# Binder mutations against the T9SS C-terminal target domain-containing protein

The target is a T9SS C-terminal target domain-containing protein from the Bacteroidota/Chlorobiota group.

Target sequence: MDIVKPSAGDKPSDYSLNQNYPNPFNPTTTISYSIKSAGDVTLKVYDMLGTEVANLVNERQEAGNYSIEFNAAELPSGIYVYRLASGNFMETKKLVLLK

Starting nanobody, with each chain numbered sequentially as shown: QVQLQESGGGLVQPGGSLRLSCTASESLSRFNRLGWYRQISGKERELVARIYVYITKIDYSDSVKGRFTITRDNTKNTVYLQMNSLKRGDTAVYYCNAEPRPSSSDGDIWGQGTQVTVSS

Backbone model:
């Protein structure tokens, strides 16, 4: 089943990045977000030193609501930052991995 | 230098099966994604199947959906492509491909390719 699923009939009025759920998590969590206008989308995860540890989305996406499952089984427990970027929009949130 | 080594190609009759293996010289955690592309003679290289390390996602081309299955074994640093119900049109050189973590401006890493020939 594809992780990315645009909602039929509902177009988001704005970009958004939601807090992941569950949080804290072990080792999987869901990140959902909304894309207002079609364009290149990145969703990356960084450690607290600013080092990129995962590249979750790096593709062109149409306007819609999206949900992905982040699998952090290969990462150590700790606090990470995830950042959604598309066009001029950029938003960052924290997630907590507790193994 | 990270290397990808393919194996498992060969000659098979239509309707037969093959399993391709791609072994990385480093842990699979060093990649964001790994997958298989193929080049049919006279055509551009095309995606066959792709698996991601840090998201729950698998991509298949429409031409192989339901017939091919990609899996991985982290303990062996290996990605597999199980190819069932093979057709003459699946004849191609199959390449393993990976996107390194972090992403590099130098692009993806490629294997040398393995020939799959479907012929009676």
């Amino acid at each position: 089943m594809d992780i990315v699923k645009p909602s039929a009939g509902d177009k988001p009025s704005d970009y958004s990045l939601n807090q992941n759920y569950p949080n804290p998590f072990n080792p999987t969590t869901t990140i959902s977000y909304s894309i207002k206008s079609a364009g290149d989308v990145t969703l990356k995860v960084y450690d607290m030193l600013g080092t990129e540890v995962a590249n979750l989305v790096n593709e062109r996406q149409e306007a819609g609501n999206y949900s992905i499952e982040f699998n952090a089984a290969e990462l150590p427990s700790g606090i990470y930052v995830y950042r959604l970027a598309s066009g001029n929009f950029m938003e960052t949130k924290k997630l907590v991995l507790l193994k | 230098q990270v290397q990808l080594q393919e194996s498992g190609g060969g000659l098979v009759q239509p309707g037969g099966s093959l399993r391709l293996s791609c072994t990385a010289s480093e842990s699979l955690s060093r990649f964001n994604r790994l997958g298989w592309y193929r080049q049919i003679s006279g055509k551009e290289r095309e995606l066959v199947a792709r698996i991601y390390v840090y998201i729950t996602k698998i991509d298949y081309s429409d031409s192989v959906k339901g017939r091919f299955t990609i899996t991985r074994d982290n303990t062996k640093n290996t990605v597999y492509l199980q190819m069932n119900s093979l057709k003459r049109g699946d004849t191609a050189v199959y390449y393993c491909n990976a996107e390194p973590r972090p992403s590099s401006s130098d692009g993806d890493i490629w294997g040398q390719g393995t020939q799959v020939t479907v012929s009676s």

Every structure and every effect below is computed by a model; none has been tested in an experiment.

## Trial 1: N32Y, I55V and E99L

Three binder residues change together. In CDR1, N32 packs on the target's N55 and its side chain hydrogen-bonds to that residue's backbone. In CDR2, I55 packs on the target's I3 and L56. In CDR3, E99 hydrogen-bonds to the target's N55. Is there any binding benefit from N32Y, I55V and E99L together?

None is predicted. The combination is a serious liability, and the parent sequence stays as it is. The model no longer settles on a reliable binding arrangement, so there are no new contacts to read. Two of the three mutations remove polar side chains that reach the target's N55, but this trial can't show which of the three does the damage.

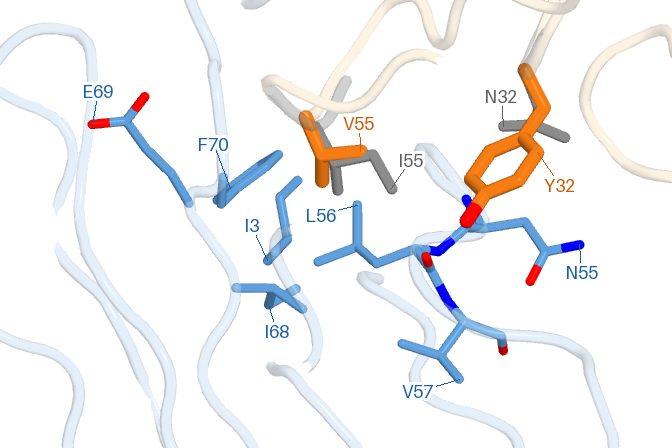
Close-up of N32Y and I55V laid onto the earlier design's pose, with old side chains in gray, new ones in orange and target residues, including I3, N55 and L56, in blue. Here and below, any dashes link polar atoms that lie close in one sampled model; the description keeps to bonds found in a majority of the models.

## Trial 2: Y54K

Y54 sits in the binder's CDR2. Its side chain packs on the target's A54, F70, E74 and L75, while its backbone pairs with the backbone of the target's N71. Is Y54K likely to hurt the interaction with the target?

Yes, the model expects it to hurt badly, and the parent sequence is kept. No dependable pose emerges for K54. A likely reason is that lysine swaps an aromatic ring for a flexible, charged chain, a poor partner for hydrophobic target residues such as F70 and L75.

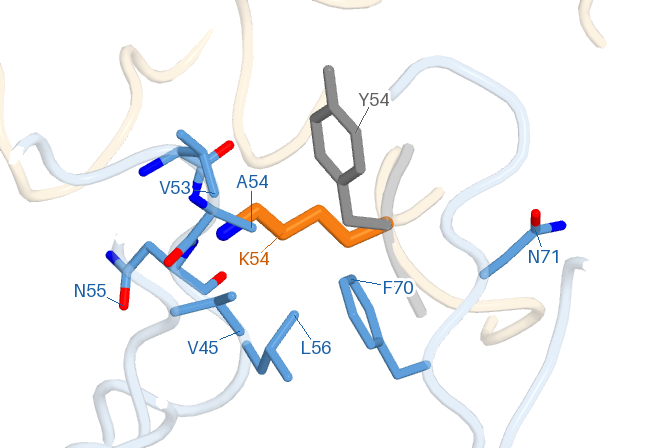
Close-up of Y54K laid onto the earlier design's pose, with the target's A54, F70 and N71 among the residues drawn.

## Trial 3: P102T

P102, in the binder's CDR3, packs on the target's E52, a loop residue. Would swapping the parent sequence for the P102T variant improve predicted binding?

No, it is a lateral change by prediction, and the parent sequence carries on. T102 has no lasting contact with the target, and the binder's E99 also loses its hydrogen bond to the target's N55. Since the ranking hardly moves, neither contact appears to matter much here.

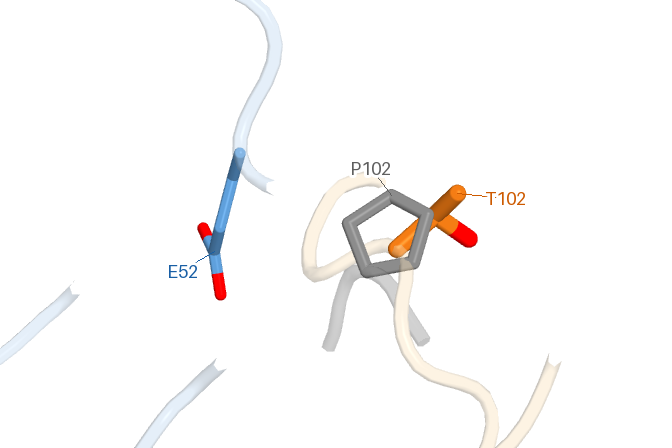
Close-up of P102T, with the target's E52 drawn.

## Trial 4: I55H

Position 55 returns, this time alone. I55 in the binder's CDR2 still packs on the target's I3 and L56. What happens to binding if I55H is introduced?

Predicted binding decreases, and the parent sequence is unchanged. The model can't place H55 with confidence. Histidine is more polar than isoleucine, which probably makes it a weaker match for two hydrophobic target residues.

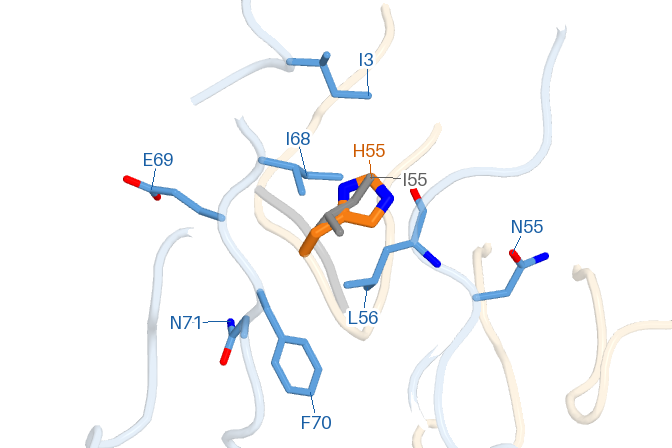
Close-up of I55H, with the target's I3, L56 and F70 among the residues drawn.

## Trial 5: Y54L

Leucine now replaces Y54, the CDR2 tyrosine that packs on the target's A54, F70, E74 and L75 and pairs through its backbone with the target's N71. Is there any binding benefit from Y54L?

None is predicted; it is a large liability, and the parent sequence remains. Again the pose can't be trusted. Unlike lysine, leucine is hydrophobic, so the charge can't be the whole story at this position. The missing aromatic ring is a plausible common factor.

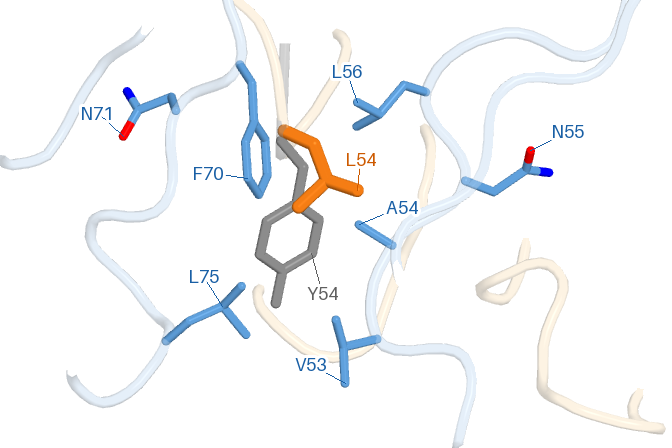
Close-up of Y54L laid onto the earlier design's pose, with the target's A54, F70, N71 and L75 among the residues drawn.

## Trial 6: V53I, I55V and T56V

Three CDR2 neighbors change at once. V53 makes only slight contact with the target's N71. I55 packs on the target's I3 and L56. T56 packs on the target's E69, hydrogen-bonds to it through its side chain, and also pairs with it backbone to backbone. Is this set of mutations likely to hurt the interaction with the target?

No, it should actually help, according to the model. All three mutations are carried forward in a new parent sequence. I53 grazes the target's N71 and E74, V55 keeps L56 but gives up I3, and V56 keeps its packing and backbone pairing with E69 without the side-chain hydrogen bond. The binder's K57 also stops packing on I3. On balance contacts are lost, so they don't explain the gain, and the credit can't be divided among the three.

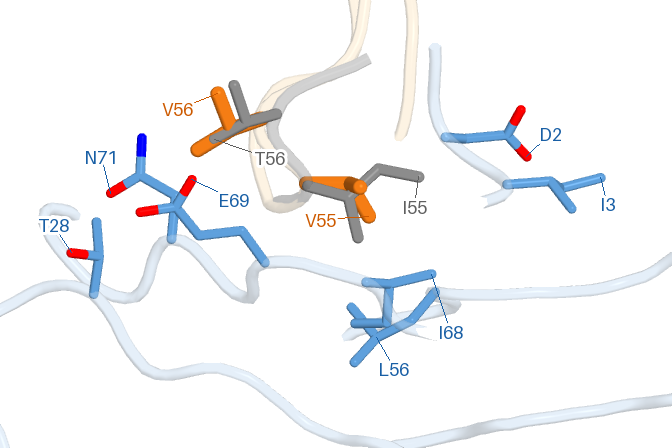
Close-up of I55V and T56V, with the target's I3, L56 and E69 among the residues drawn.

## Trial 7: S105G

S105 lies in the binder's CDR3 and has no lasting contact with the target. Would swapping the parent sequence for the S105G variant improve predicted binding?

No, the model sees a sideways step, and the parent sequence stays. G105 doesn't touch the target either, which fits the lack of any clear effect.

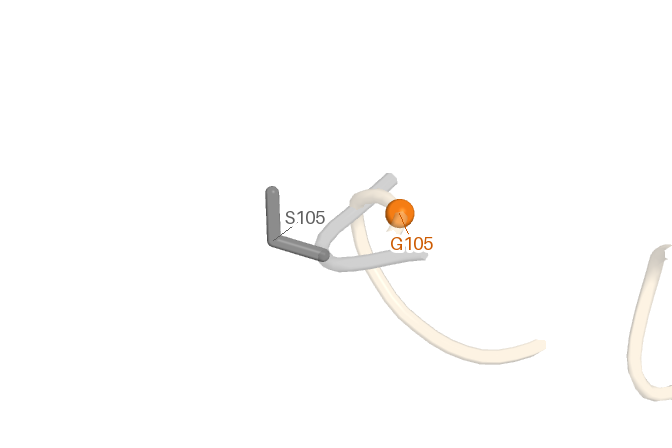
Close-up of S105G, where no target residue is close enough to be drawn.

## Trial 8: R101W

R101, in the binder's CDR3, packs on the target's V53 and its side chain hydrogen-bonds to that residue's backbone. What happens to binding with R101W?

Predicted binding drops sharply, and the parent sequence is retained. Yet W101 itself gains contacts: it packs on the target's E52, V53 and A54 and keeps a hydrogen bond to V53's backbone. The binder's N74 also packs on the target's E74. The losses are elsewhere, as the binder's N32 and E99 both let go of the target's N55. Tryptophan's bulk may disturb these neighbors, at a cost that its own packing doesn't repay.

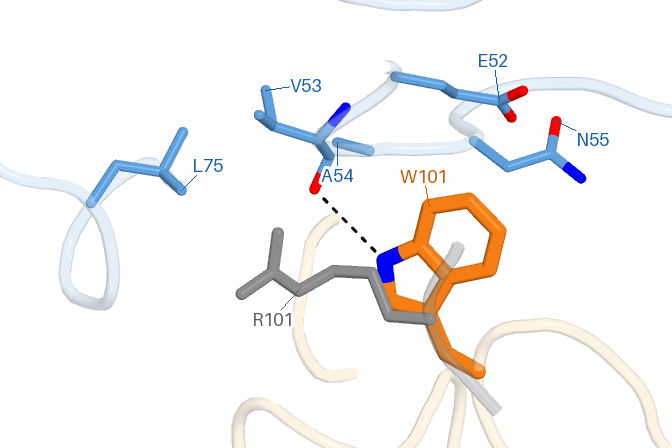
Close-up of R101W, with the target's E52, V53, A54, N55 and L75 drawn.

## Trial 9: N32L

N32 in the binder's CDR1 packs on the target's N55 and hydrogen-bonds through its side chain to N55's backbone. Here it changes alone. Is there any binding benefit from N32L?

No; the model predicts a severe loss, and the parent sequence stands. No convincing pose is found. Leucine's side chain can't form hydrogen bonds, so it can't replace the one asparagine makes, which is a likely reason for the loss.

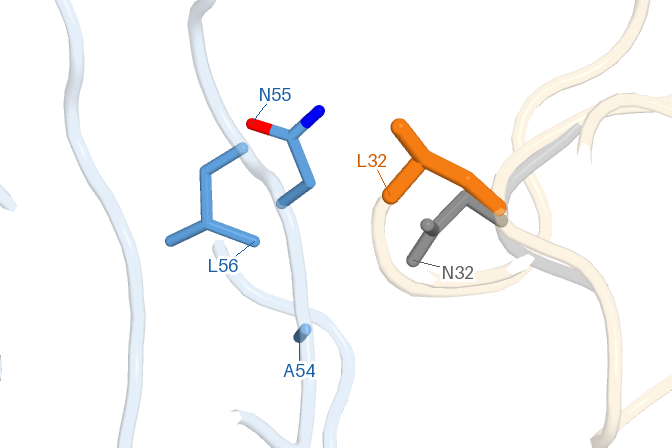
Close-up of N32L laid onto the earlier design's pose, with the target's A54, N55 and L56 drawn.

## Trial 10: V55G

V55, now the CDR2 residue in the parent sequence, packs on the target's L56. Is V55G likely to hurt the interaction with the target?

Yes, very much so by prediction, and the parent sequence keeps its valine. The modelled complex loses its definition. Glycine has no side chain to pack against L56, and that probably matters.

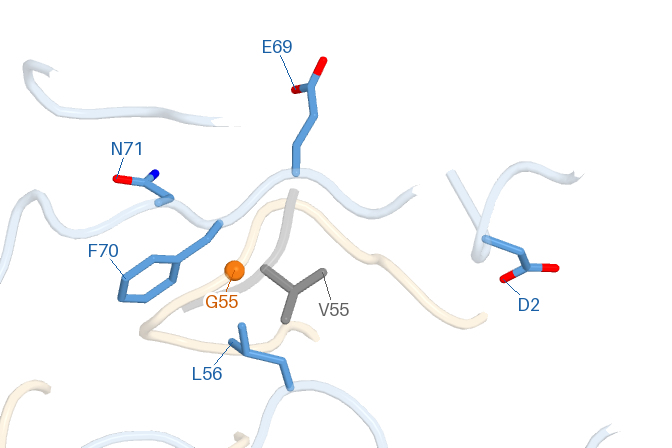
Close-up of V55G, with the target's L56, E69 and F70 among the residues drawn.

## Trial 11: Y52H

Y52 belongs to the binder's CDR2 but has no lasting contact with the target. Would the Y52H variant be an improvement on the parent sequence?

Yes, a predicted improvement, and Y52H joins the parent sequence. H52 doesn't touch the target either. Around it, the side chain of the binder's R33 gains a hydrogen bond to the backbone of the target's N55, while E99 loses its own hydrogen bond to N55. With one contact gained and one lost, the reason for the benefit stays unclear.

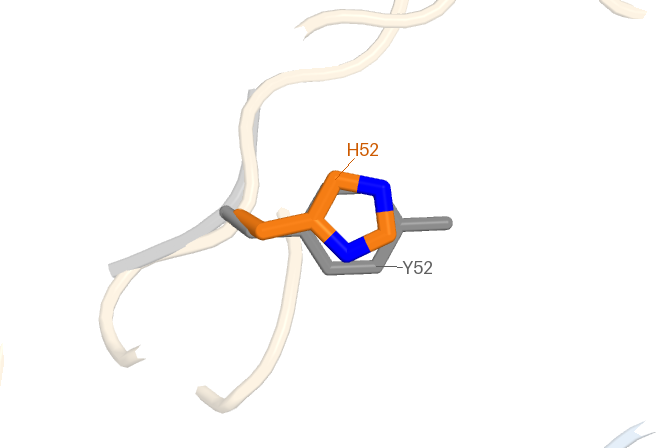
Close-up of Y52H, where no target residue is close enough to be drawn.

## Trial 12: Y54P

Y54 still packs on the target's A54, F70, E74 and L75, with its backbone paired to that of N71. What happens to binding if proline takes its place?

Predicted binding falls steeply, and the parent sequence holds. P54 gives no reliable pose. Proline is smaller than tyrosine and lacks its aromatic ring, so the loss of packing is a reasonable suspect.

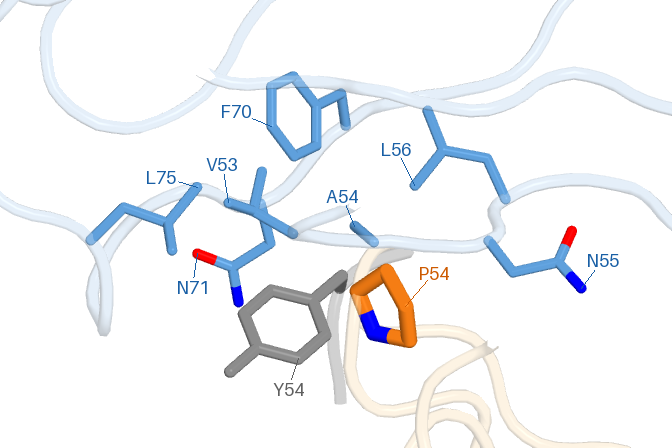
Close-up of Y54P laid onto the earlier design's pose, with the target's A54, F70, N71 and L75 among the residues drawn.

## Trial 13: R101I

R101 in CDR3 still packs on the target's V53 and hydrogen-bonds to its backbone. Is there any binding benefit from R101I?

Yes, a predicted benefit, and R101I is carried forward. I101 gives up the hydrogen bond but still packs on V53. A compact hydrophobic side chain probably suits valine well, without the bulk that tryptophan brings to the same position.

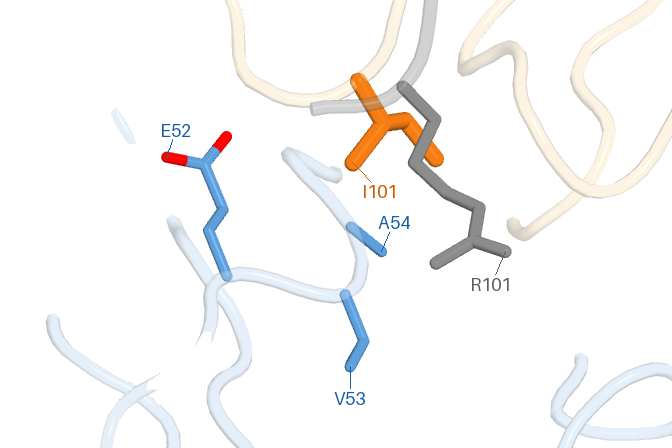
Close-up of R101I, with the target's E52, V53 and A54 drawn.

## Trial 14: S103Q

In the current parent sequence, S103 of CDR3 hydrogen-bonds to the target's E52 through its backbone and also hydrogen-bonds to the target's N55. Is S103Q likely to hurt the interaction with the target?

No, the interaction probably stays about the same, and the parent sequence is kept. Q103 hydrogen-bonds to the target's N58 instead, while the binder's P102 no longer packs on E52. The longer polar side chain seems to trade one set of contacts for another.

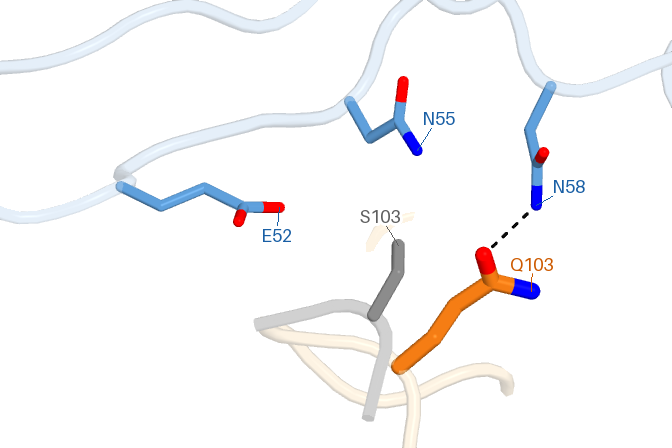
Close-up of S103Q, with the target's E52, N55 and N58 drawn.

## Trial 15: V56I

V56 in CDR2 packs on the target's E69 and N71 and pairs with E69 backbone to backbone. Would swapping the parent sequence for the V56I variant improve predicted binding?

No, it is another lateral move in the model's view, and the parent sequence remains. I56 keeps all of those contacts and adds packing on the target's T28, as a slightly larger side chain might. The extra contact brings no clear gain.

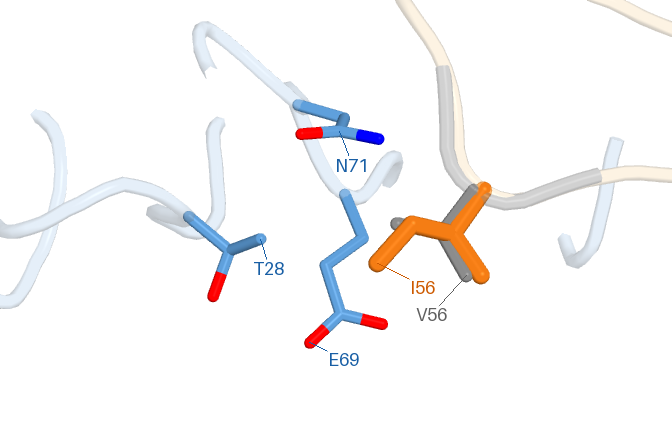
Close-up of V56I, with the target's T28, E69 and N71 drawn.

## Trial 16: Y54L in the updated parent sequence

Leucine gets a second test at position 54, now that the surrounding sequence has changed. Y54 has the same contacts as before: packing on the target's A54, F70, E74 and L75, and backbone pairing with N71. What happens to binding?

It decreases by prediction, though less drastically than in the original background, and the parent sequence stays. This time the pose is readable. L54 keeps A54, F70, L75 and the backbone pairing, but loses its packing on E74, and the binder's N74 loses its hydrogen bond to E74. Leucine's smaller, non-aromatic side chain probably can't cover everything that tyrosine does.

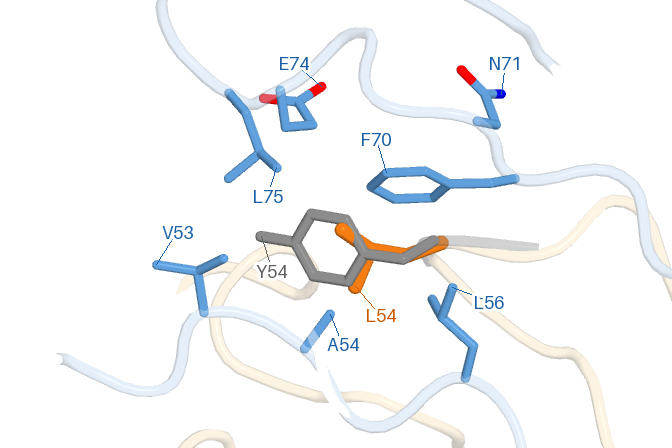
Close-up of Y54L in the updated parent sequence, with the target's A54, F70, N71, E74 and L75 among the residues drawn.

## Trial 17: Y54I

The same tyrosine, with the same contacts on the target's A54, F70, E74, L75 and N71, is replaced by isoleucine. Is there any binding benefit from Y54I?

None; the model predicts a heavy loss, and the parent sequence is unchanged. No trustworthy pose appears for I54. As with leucine, a hydrophobic side chain without the aromatic ring seems not to be enough.

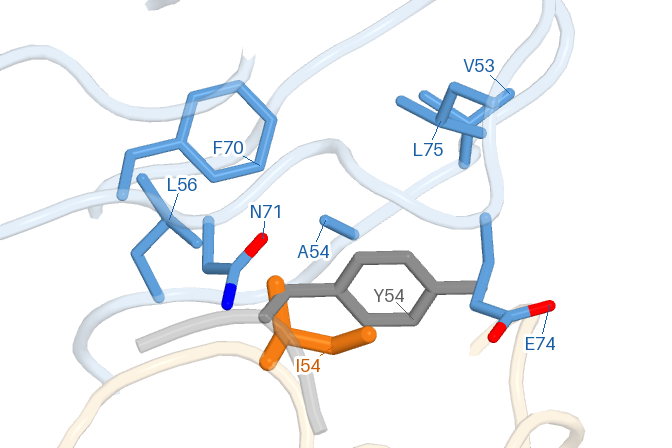
Close-up of Y54I, with the target's A54, F70, N71, E74 and L75 among the residues drawn.

## The final design

The best design is the parent sequence left after R101I. It carries Y52H, V53I, I55V, T56V and R101I, and is predicted to be far better than the starting nanobody.

Final nanobody: QVQLQESGGGLVQPGGSLRLSCTASESLSRFNRLGWYRQISGKERELVARIHIYVVKIDYSDSVKGRFTITRDNTKNTVYLQMNSLKRGDTAVYYCNAEPIPSSSDGDIWGQGTQVTVSS

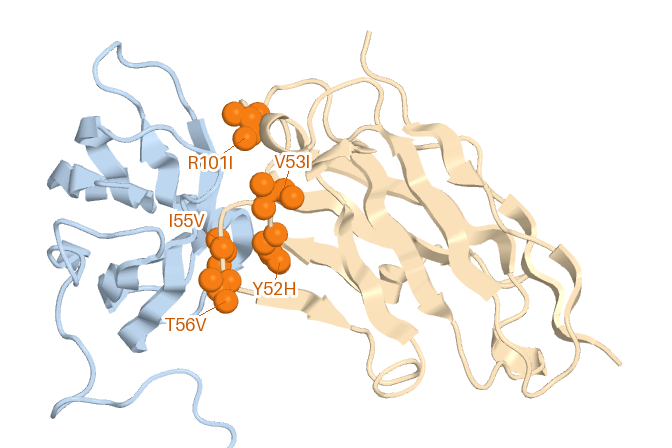
The whole final complex, with the target in pale blue, the binder in pale orange and the side chains that differ from the start as orange spheres.

## What this target wants from a binder

The predictions favor a tyrosine at position 54 above all. It covers the target's A54, F70, E74 and L75, and lysine, leucine, proline and isoleucine all do worse there. Other aromatic side chains are untested, so the need for a ring is an inference.

Position 32 favors a small polar residue that can hydrogen-bond to the backbone of the target's N55. Leucine alone is predicted to fail, and tyrosine appears only in a failed combination.

Position 55 favors a branched hydrophobic side chain against the target's L56. Isoleucine and valine both appear in designs with confident poses, while histidine and glycine do poorly. Valine came in with two other mutations, so its own effect is unknown.

Position 56, beside the target's E69, accepts valine or isoleucine about equally. Threonine's side-chain hydrogen bond seems dispensable, though it was lost as part of a combination.

Position 101 favors a compact hydrophobic side chain against the target's V53. Isoleucine is predicted to beat arginine, while bulky tryptophan comes with lost contacts at the target's N55.

Positions 102, 103 and 105 tolerate the single changes tried, so they look like poor places to seek large gains. Position 52 is a reminder that a residue without target contacts can still shift the prediction.

The broader caution is to avoid judging a mutation by its contact tally. R101W adds packing and is predicted to fail, whereas R101I drops a hydrogen bond and is predicted to help.